Mutating a minibinder against a Bdellovibrio protein

The target is a nucleoside phosphorylase domain-containing protein from Bdellovibrio sp.

Target sequence: MASLDVLLVMALKEESQGQFEAAGLNPFYCGMGAAQAAHYLTRWIFEHQPKQIINLGTAGSRLISTGSLVECTSFIQRVPHSFLPLPSTAIEVKPMTKLKAVRCGSADFVEPDVPITKCEIFDMESYAMAFVCQRMNVKFNAVKYISDQSNKNTMQDWKKNLKLSAAELLSCYREII

Starting binder sequence: QVYFNLALLDVLLRVMADIRKRGLNSPEDKRRAFAAYIKRANEAAKKNGAPPFDEDEAWQLFLALLGDGPPDFRRRH

The two are predicted to dock like this:
Amino acid sequence: MASLDVLLVMALKEESQGQFEAAGLNPFYCGMGAAQAAHYLTRWIFEHQPKQIINLGTAGSRLISTGSLVECTSFIQRVPHSFLPLPSTAIEVKPMTKLKAVRCGSADFVEPDVPITKCEIFDMESYAMAFVCQRMNVKFNAVKYISDQSNKNTMQDWKKNLKLSAAELLSCYREII
Amino acid sequence: QVYFNLALLDVLLRVMADIRKRGLNSPEDKRRAFAAYIKRANEAAKKNGAPPFDEDEAWQLFLALLGDGPPDFRRRH
């Protein structure tokens, strides 16, 4: 019961590179994108009633250098291009680290030249996780390694940086807990 | 193919919380609680000129969230 007070969540197994498991940790892998993340995290929270969810993973940014660790304190849902403005309500959380605090925009699409509007970093799932946690009264925090610059090389850079990302995220997580 | 409906998810999360608070264990009791929440949500949608939730589709998503049925994310085939 008390052993599940904090749930470590990652989107993809690739983001851990087996390093978390080698350290005796068992991340919950919820899948990529809003629908999978929302669905599986909801089921886990309903079944186990954790006190806190910590999301670790990778993100892209055109403003923050590849290799940086940052903490997301504001989460928005990015929408596709539209002729009309589509308002979104940001979800705000209290930081748990001393890392640079950033705003994260999540979307189920990948665009190499994503315009910078109201977020400094981009991922595919953190908003959905934050929404579920907010509605279910679970504390939510997220730390992201900037793996790419959200450009034409995003997939190549992401793959290239996975081992270093996992090592940095694991080191960060050990300092938090 | 990937759809994330925050309004429906919010309703379903409320049903899940209510089921837990009241200790509803039978499928019939869960369906009754679900139906009450969806009915109220659809009445509110009508007042605001919004389309109603499809009750059968919402029920299937609700069951999947409870773990009573497999999630259907593989319709690509």

Every structure described here, and every gain, loss or lack of change, comes from computation rather than measurement.

Step 1. What do Arg20Lys and Pro71Ala do to the starting binder, which is the first template, meaning the best design so far?

Result: The pair is computed to be unfavorable. In the template, Arg20 of helix 1 hydrogen-bonds to the backbone of target Phe46 and rests against target Phe46 and Gln49, while the binder's loop residue Pro71 lies against target His39 and Tyr40. The variant cannot be placed reliably. Either the arginine's guanidinium group or the rigid proline ring may be missed.

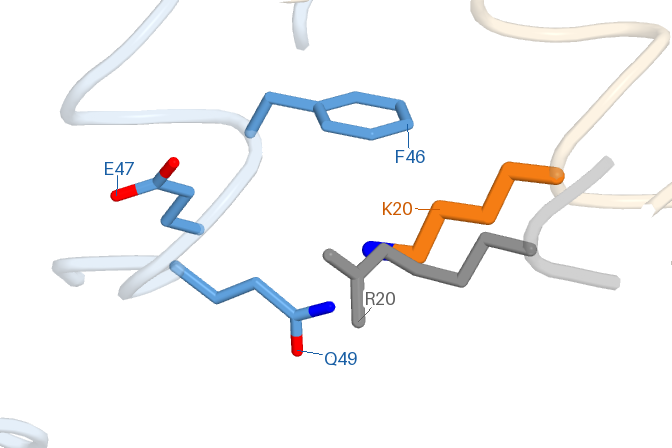
Arg20Lys near target Phe46, Glu47 and Gln49, with the old side chain in gray, the new one in orange and target residues in blue. Here and below, any dashes link polar atoms that lie close in one sampled model; the text follows the consensus of the predictions, so the two can differ.

Step 2. How does Asp10Tyr, in the binder's helix 1, compare with the template?

Result: It is a poorer predicted binder. Asp10 forms a salt bridge with target Arg135, which an uncharged tyrosine cannot do. The variant has no dependable binding position, plausibly because that charge pair helps hold the helix in place.

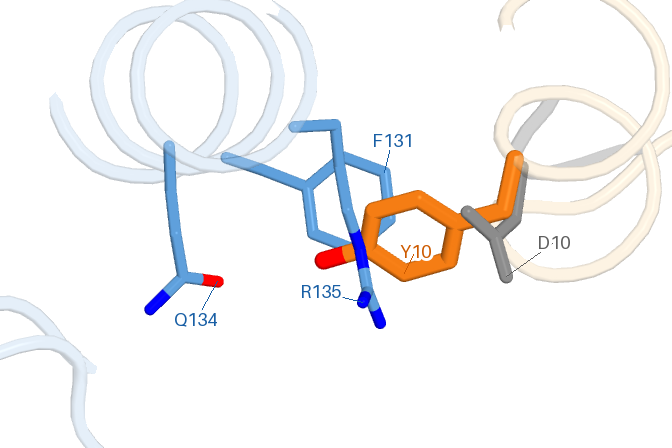
Asp10Tyr, overlaid on the template's pose, with target Phe131, Gln134 and Arg135.

Step 3. What if Leu9Tyr and Asp10Tyr are made together?

Result: The variant ranks lower than the template. Besides giving up the salt bridge, it replaces a leucine that sits against target Phe131 with a larger, more polar ring. Its placement is uncertain, and since Asp10Tyr is unfavorable alone, the effect of Leu9Tyr remains unknown.

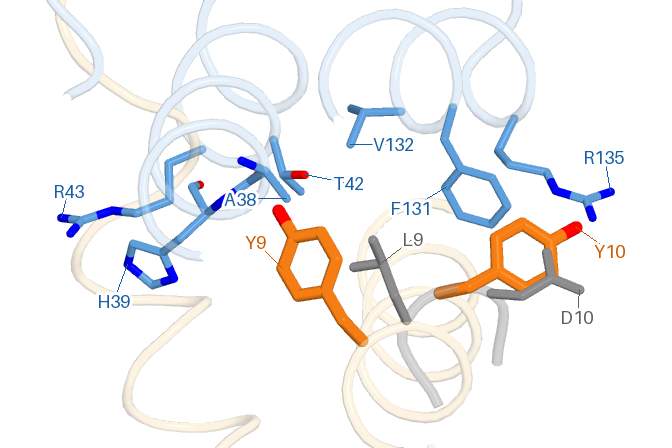
Leu9Tyr and Asp10Tyr, overlaid on the template's pose, with target residues including Phe131, Val132 and Arg135.

Step 4. How do the helix 1 mutations Leu6Ile and Leu9Ala fare?

Result: They are predicted to diminish binding. Binder Leu6 contacts target Tyr127 and Phe131, and binder Leu9 also meets that Phe131 ring. No trustworthy arrangement emerges for the variant. Alanine has less reach, and isoleucine branches closer to the backbone, so either could loosen the fit on this aromatic patch.

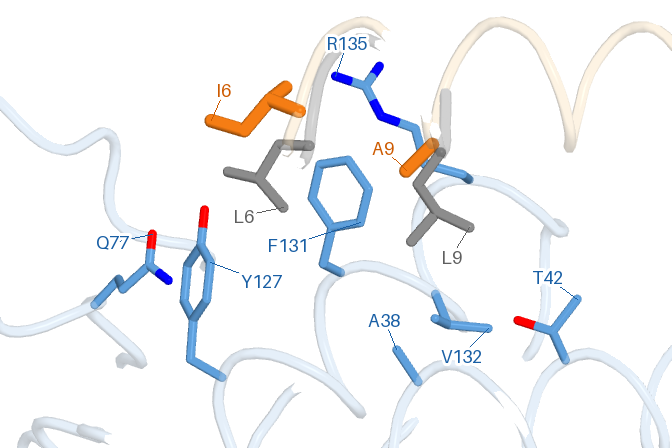
Leu6Ile and Leu9Ala, overlaid on the template's pose, with target residues including Tyr127 and Phe131.

Step 5. What is the effect of Arg20Asn alone?

Result: It is disfavored by the calculation. The variant's contacts are unresolved, but asparagine is probably too short to reproduce the arginine's hydrogen bond to the backbone of target Phe46 or its contact with target Gln49.

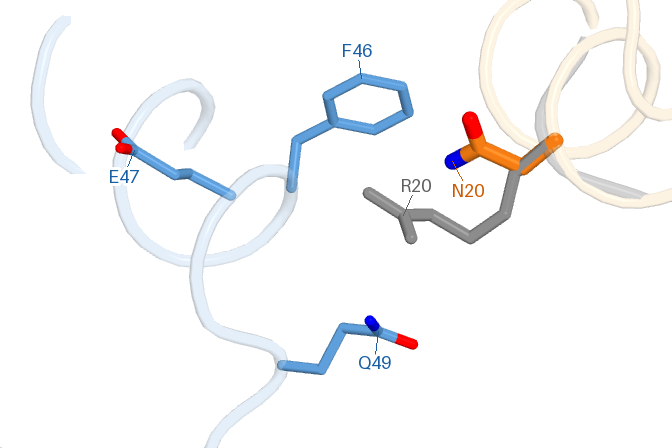
Arg20Asn, overlaid on the template's pose, with target Phe46, Glu47 and Gln49.

Step 6. What follows from Val2Phe, in the binder's opening loop, with Met16Leu in helix 1?

Result: The variant ranks about level, and the template is unchanged. Either residue at position 2 only grazes target Asp108. Met16 touches target Thr42 and Phe46, whereas leucine keeps just Phe46, and binder Arg14 now sits near the similarly charged target Arg135. Retaining a hydrophobic contact with Phe46 may be enough at position 16.

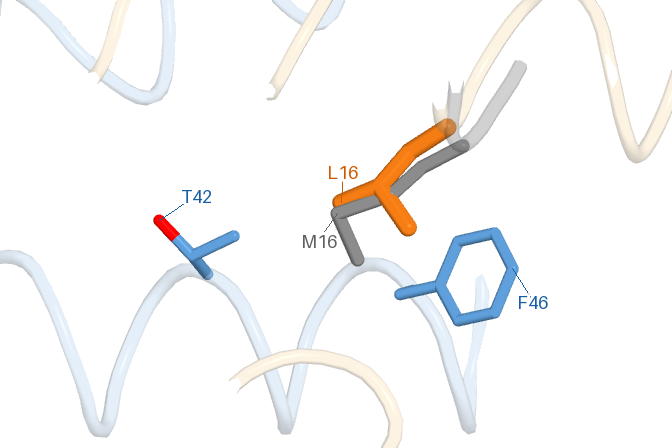
Met16Leu with target Thr42 and Phe46.

Step 7. Where does Ala64Leu, in the binder's helix 3, rank?

Result: It ranks lower. Ala64 makes only glancing contact with target His39 and Arg43, and the leucine variant finds no convincing position. A bulky nonpolar group may be a poor match for these polar neighbors.

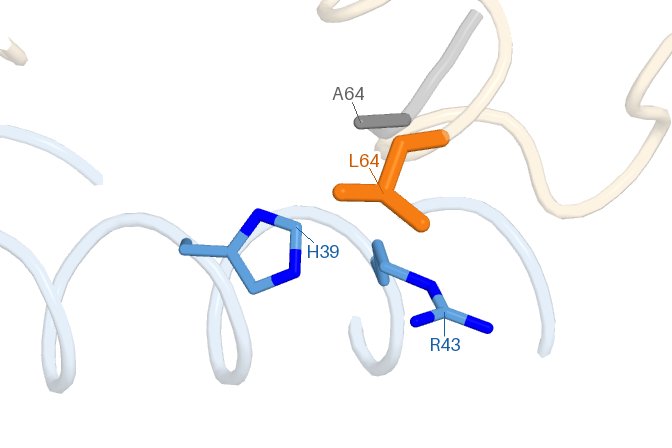
Ala64Leu with target His39 and Arg43.

Step 8. What happens with Ala17Val in helix 1 and Ala64Asp in helix 3?

Result: This is a far better predicted binder, and it becomes the template. Ala17 has no consistent contact, while Val17 brushes target Arg135 and Met136. Asp64 makes a backbone hydrogen bond with target Arg43. The binder also shifts, bringing its Leu13 against target Val132 and taking its Pro71 and Phe73 off target Tyr40. Aspartate may suit the positive surroundings of Arg43 better than alanine or leucine, but neither mutation can be credited separately.

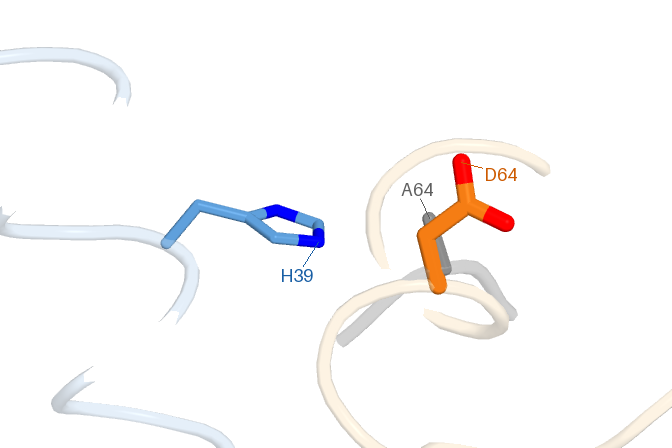
Ala64Asp with target His39.

Step 9. How does Asp10Tyr behave in this new template?

Result: It is computed to be strongly unfavorable. Here Asp10 both leans on target Phe131 and pairs with target Arg135, and with tyrosine the binding geometry again becomes uncertain. A loss in both backgrounds suggests that this site prefers a small acidic side chain.

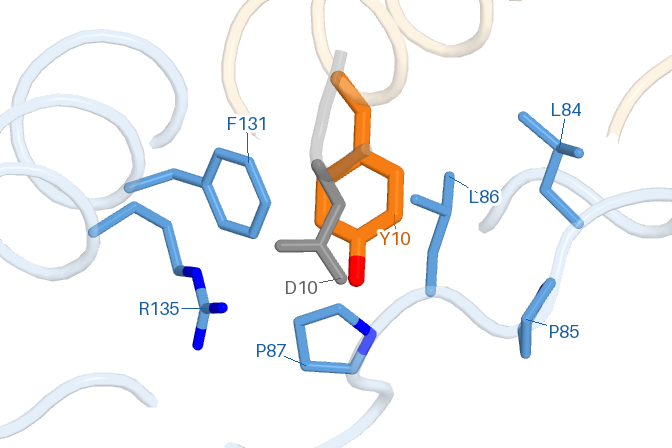
Asp10Tyr with target Phe131, Arg135 and the stretch from Leu84 to Pro87.

Step 10. What does Leu6Trp do in helix 1?

Result: It is predicted to boost binding and is carried forward. Leucine reaches target Tyr127 and Phe131; tryptophan keeps both and adds target Ala34, Gln77, Leu86 and Ala128. Its broad indole ring appears to fill a largely hydrophobic space that leucine only partly occupies.

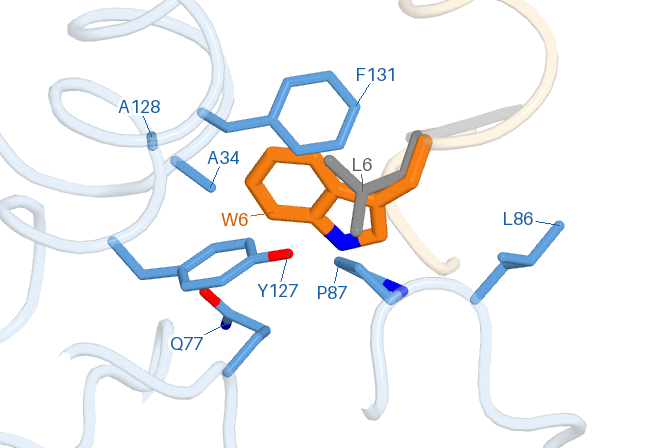
Leu6Trp with target Ala34, Gln77, Leu86, Pro87, Tyr127, Ala128 and Phe131.

Step 11. What comes of Val2Phe and Arg76Phe, in loops at opposite ends of the binder?

Result: The pair is favored by the calculation, and both join the template. Position 2 has no lasting contact before or after. Arg76 has none either, but Phe76 settles against target Ala35, Ala38 and His39. Binder Gly67 gains a backbone hydrogen bond with target Arg43, and binder Pro71 and Phe73 gain contacts with target His39 and Ala35, respectively, while Trp6 loses target Leu86. The contacts suggest that Phe76 anchors the tail on the small alanine side chains, although it is not tested alone.

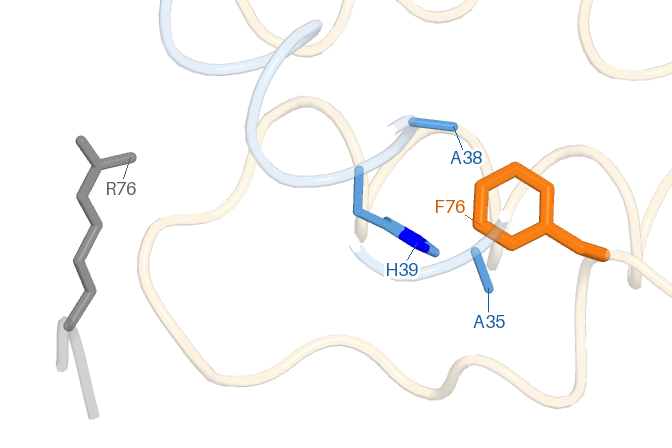
Arg76Phe, with the previous binder overlaid on the new pose, beside target Ala35, Ala38 and His39.

Step 12. How does the template respond to Met16Leu with Leu66Met in helix 3?

Result: The computed effect is roughly neutral, so neither is kept. Leu16 holds on to target Phe46 and exchanges target Thr42 for Met136. Binder residue 66 meets Phe46 as either leucine or methionine. That ring seems to accept similarly sized hydrophobic partners.

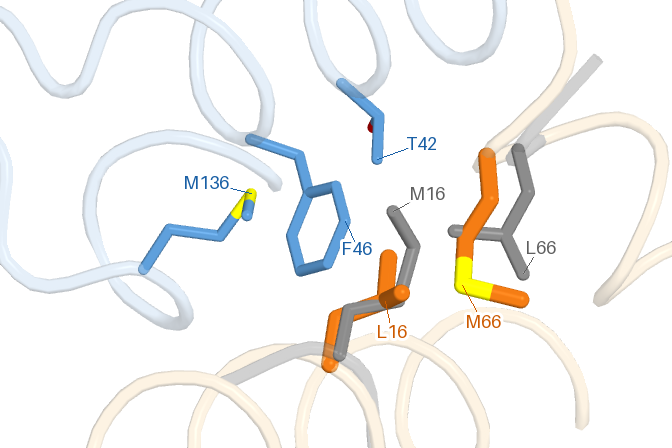
Met16Leu and Leu66Met with target Thr42, Phe46 and Met136.

Step 13. What about Met16Leu with Lys21Arg, both in helix 1?

Result: Predicted binding is about the same, and the template stands. Leu16 again keeps target Phe46 while losing target Thr42. Binder position 21 stays positive and makes no persistent contact, which fits the lack of effect.

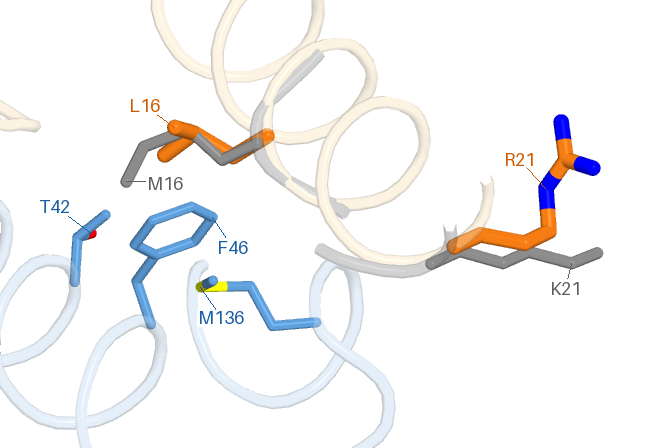
Met16Leu and Lys21Arg with target Thr42, Phe46 and Met136.

Step 14. How does Met16Leu fare alongside the loop mutation Ala50Glu?

Result: The variant ranks about even with the template and is not adopted. Leu16 touches target Phe46 but not Thr42, and neither residue at binder position 50 engages the target steadily. A backbone hydrogen bond appears between binder Asp64 and target His39, without evident benefit.

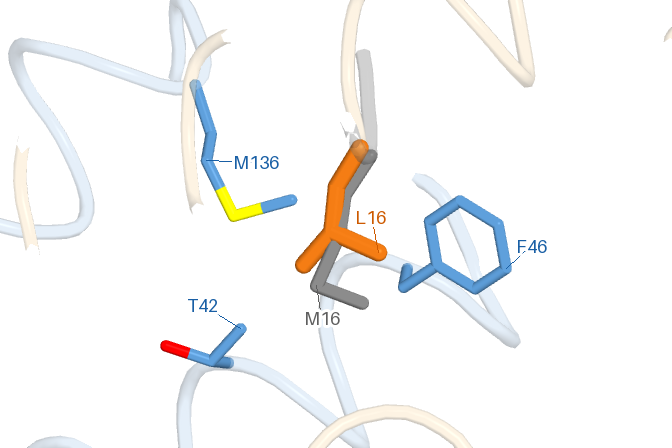
Met16Leu with target Thr42, Phe46 and Met136.

Step 15. What is the outcome of Leu9Arg with Met16Asn?

Result: They are predicted to diminish binding greatly. The template's Leu9 covers target Phe131, and its Met16 covers target Thr42 and Phe46. The variant cannot be positioned with any certainty. Polar side chains probably suit these aromatic surfaces poorly, and Arg9 might be repelled by target Arg135, but the two effects are not separated.

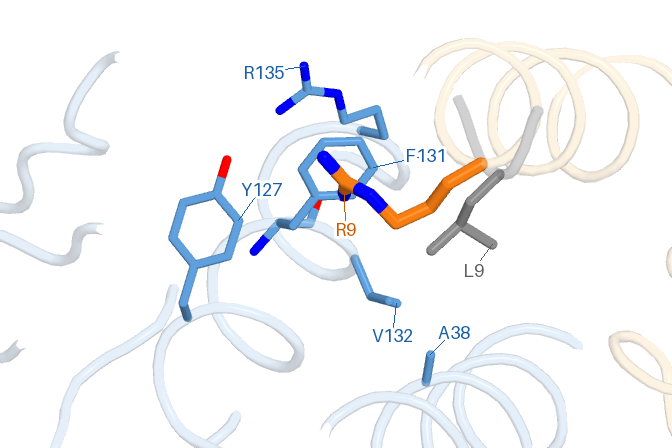
Leu9Arg, overlaid on the template's pose, with target Ala38, Tyr127, Phe131, Val132 and Arg135.

Step 16. What does Ala50Glu do by itself?

Result: The calculation is essentially indifferent, and the template is retained. Neither alanine nor glutamate makes a stable contact from this loop, so the added charge probably has little to act on.

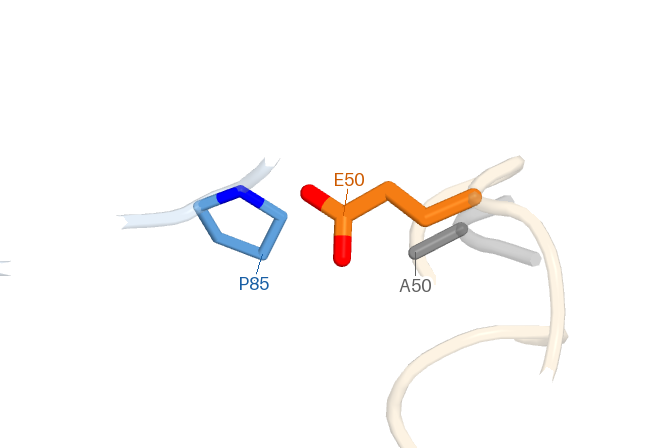
Ala50Glu with target Pro85.

The best design overall is the template from step 11, carrying Val2Phe, Leu6Trp, Ala17Val, Ala64Asp and Arg76Phe. It ranks far higher than the starting binder, and its interface is predicted with confidence.

Final binder sequence: QFYFNWALLDVLLRVMVDIRKRGLNSPEDKRRAFAAYIKRANEAAKKNGAPPFDEDEAWQLFLDLLGDGPPDFRRFH

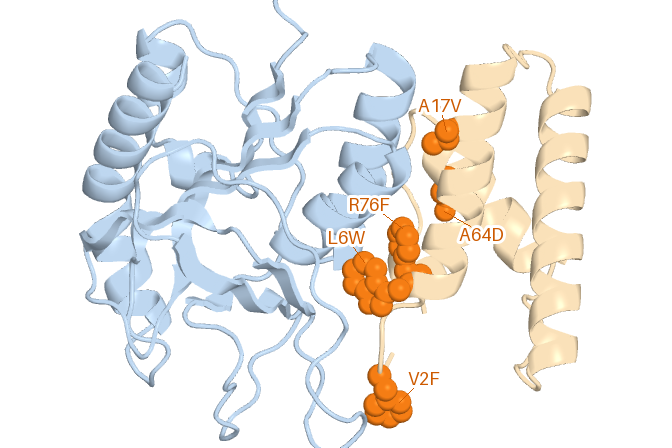
The whole final complex, with the target in pale blue, the binder in pale orange and side chains that differ from the start as orange spheres.

Against this target, the predictions favor a hydrophobic face on binder helix 1. Position 6 benefits from a large aromatic residue: in the final model, Trp6 lies against target Ala34, Tyr127, Ala128 and Phe131 and hydrogen-bonds to target Gln77. Binder Leu9, Leu13 and Val17 cover the target patch of Phe131, Val132 and Met136, while binder Met16, Ile19 and Leu66 gather around target Phe46. Leucine or methionine is tolerated at 16 and 66. The favored charged residues are Asp10, paired with target Arg135, and Arg20, reaching the backbone of target Phe46.

The predictions also favor holding helix 3 and the tail against the target. Binder Asp64, Gly67 and Gly69 make backbone hydrogen bonds with target Arg43, and the nonpolar Leu65, Pro71, Phe73 and Phe76 surround target His39. The changes they advise against are tyrosine at 10, asparagine at 20 and leucine at 64. More tentatively, since the evidence comes from paired mutations, they disfavor replacing Leu9 with a small or polar residue, or making position 16 polar.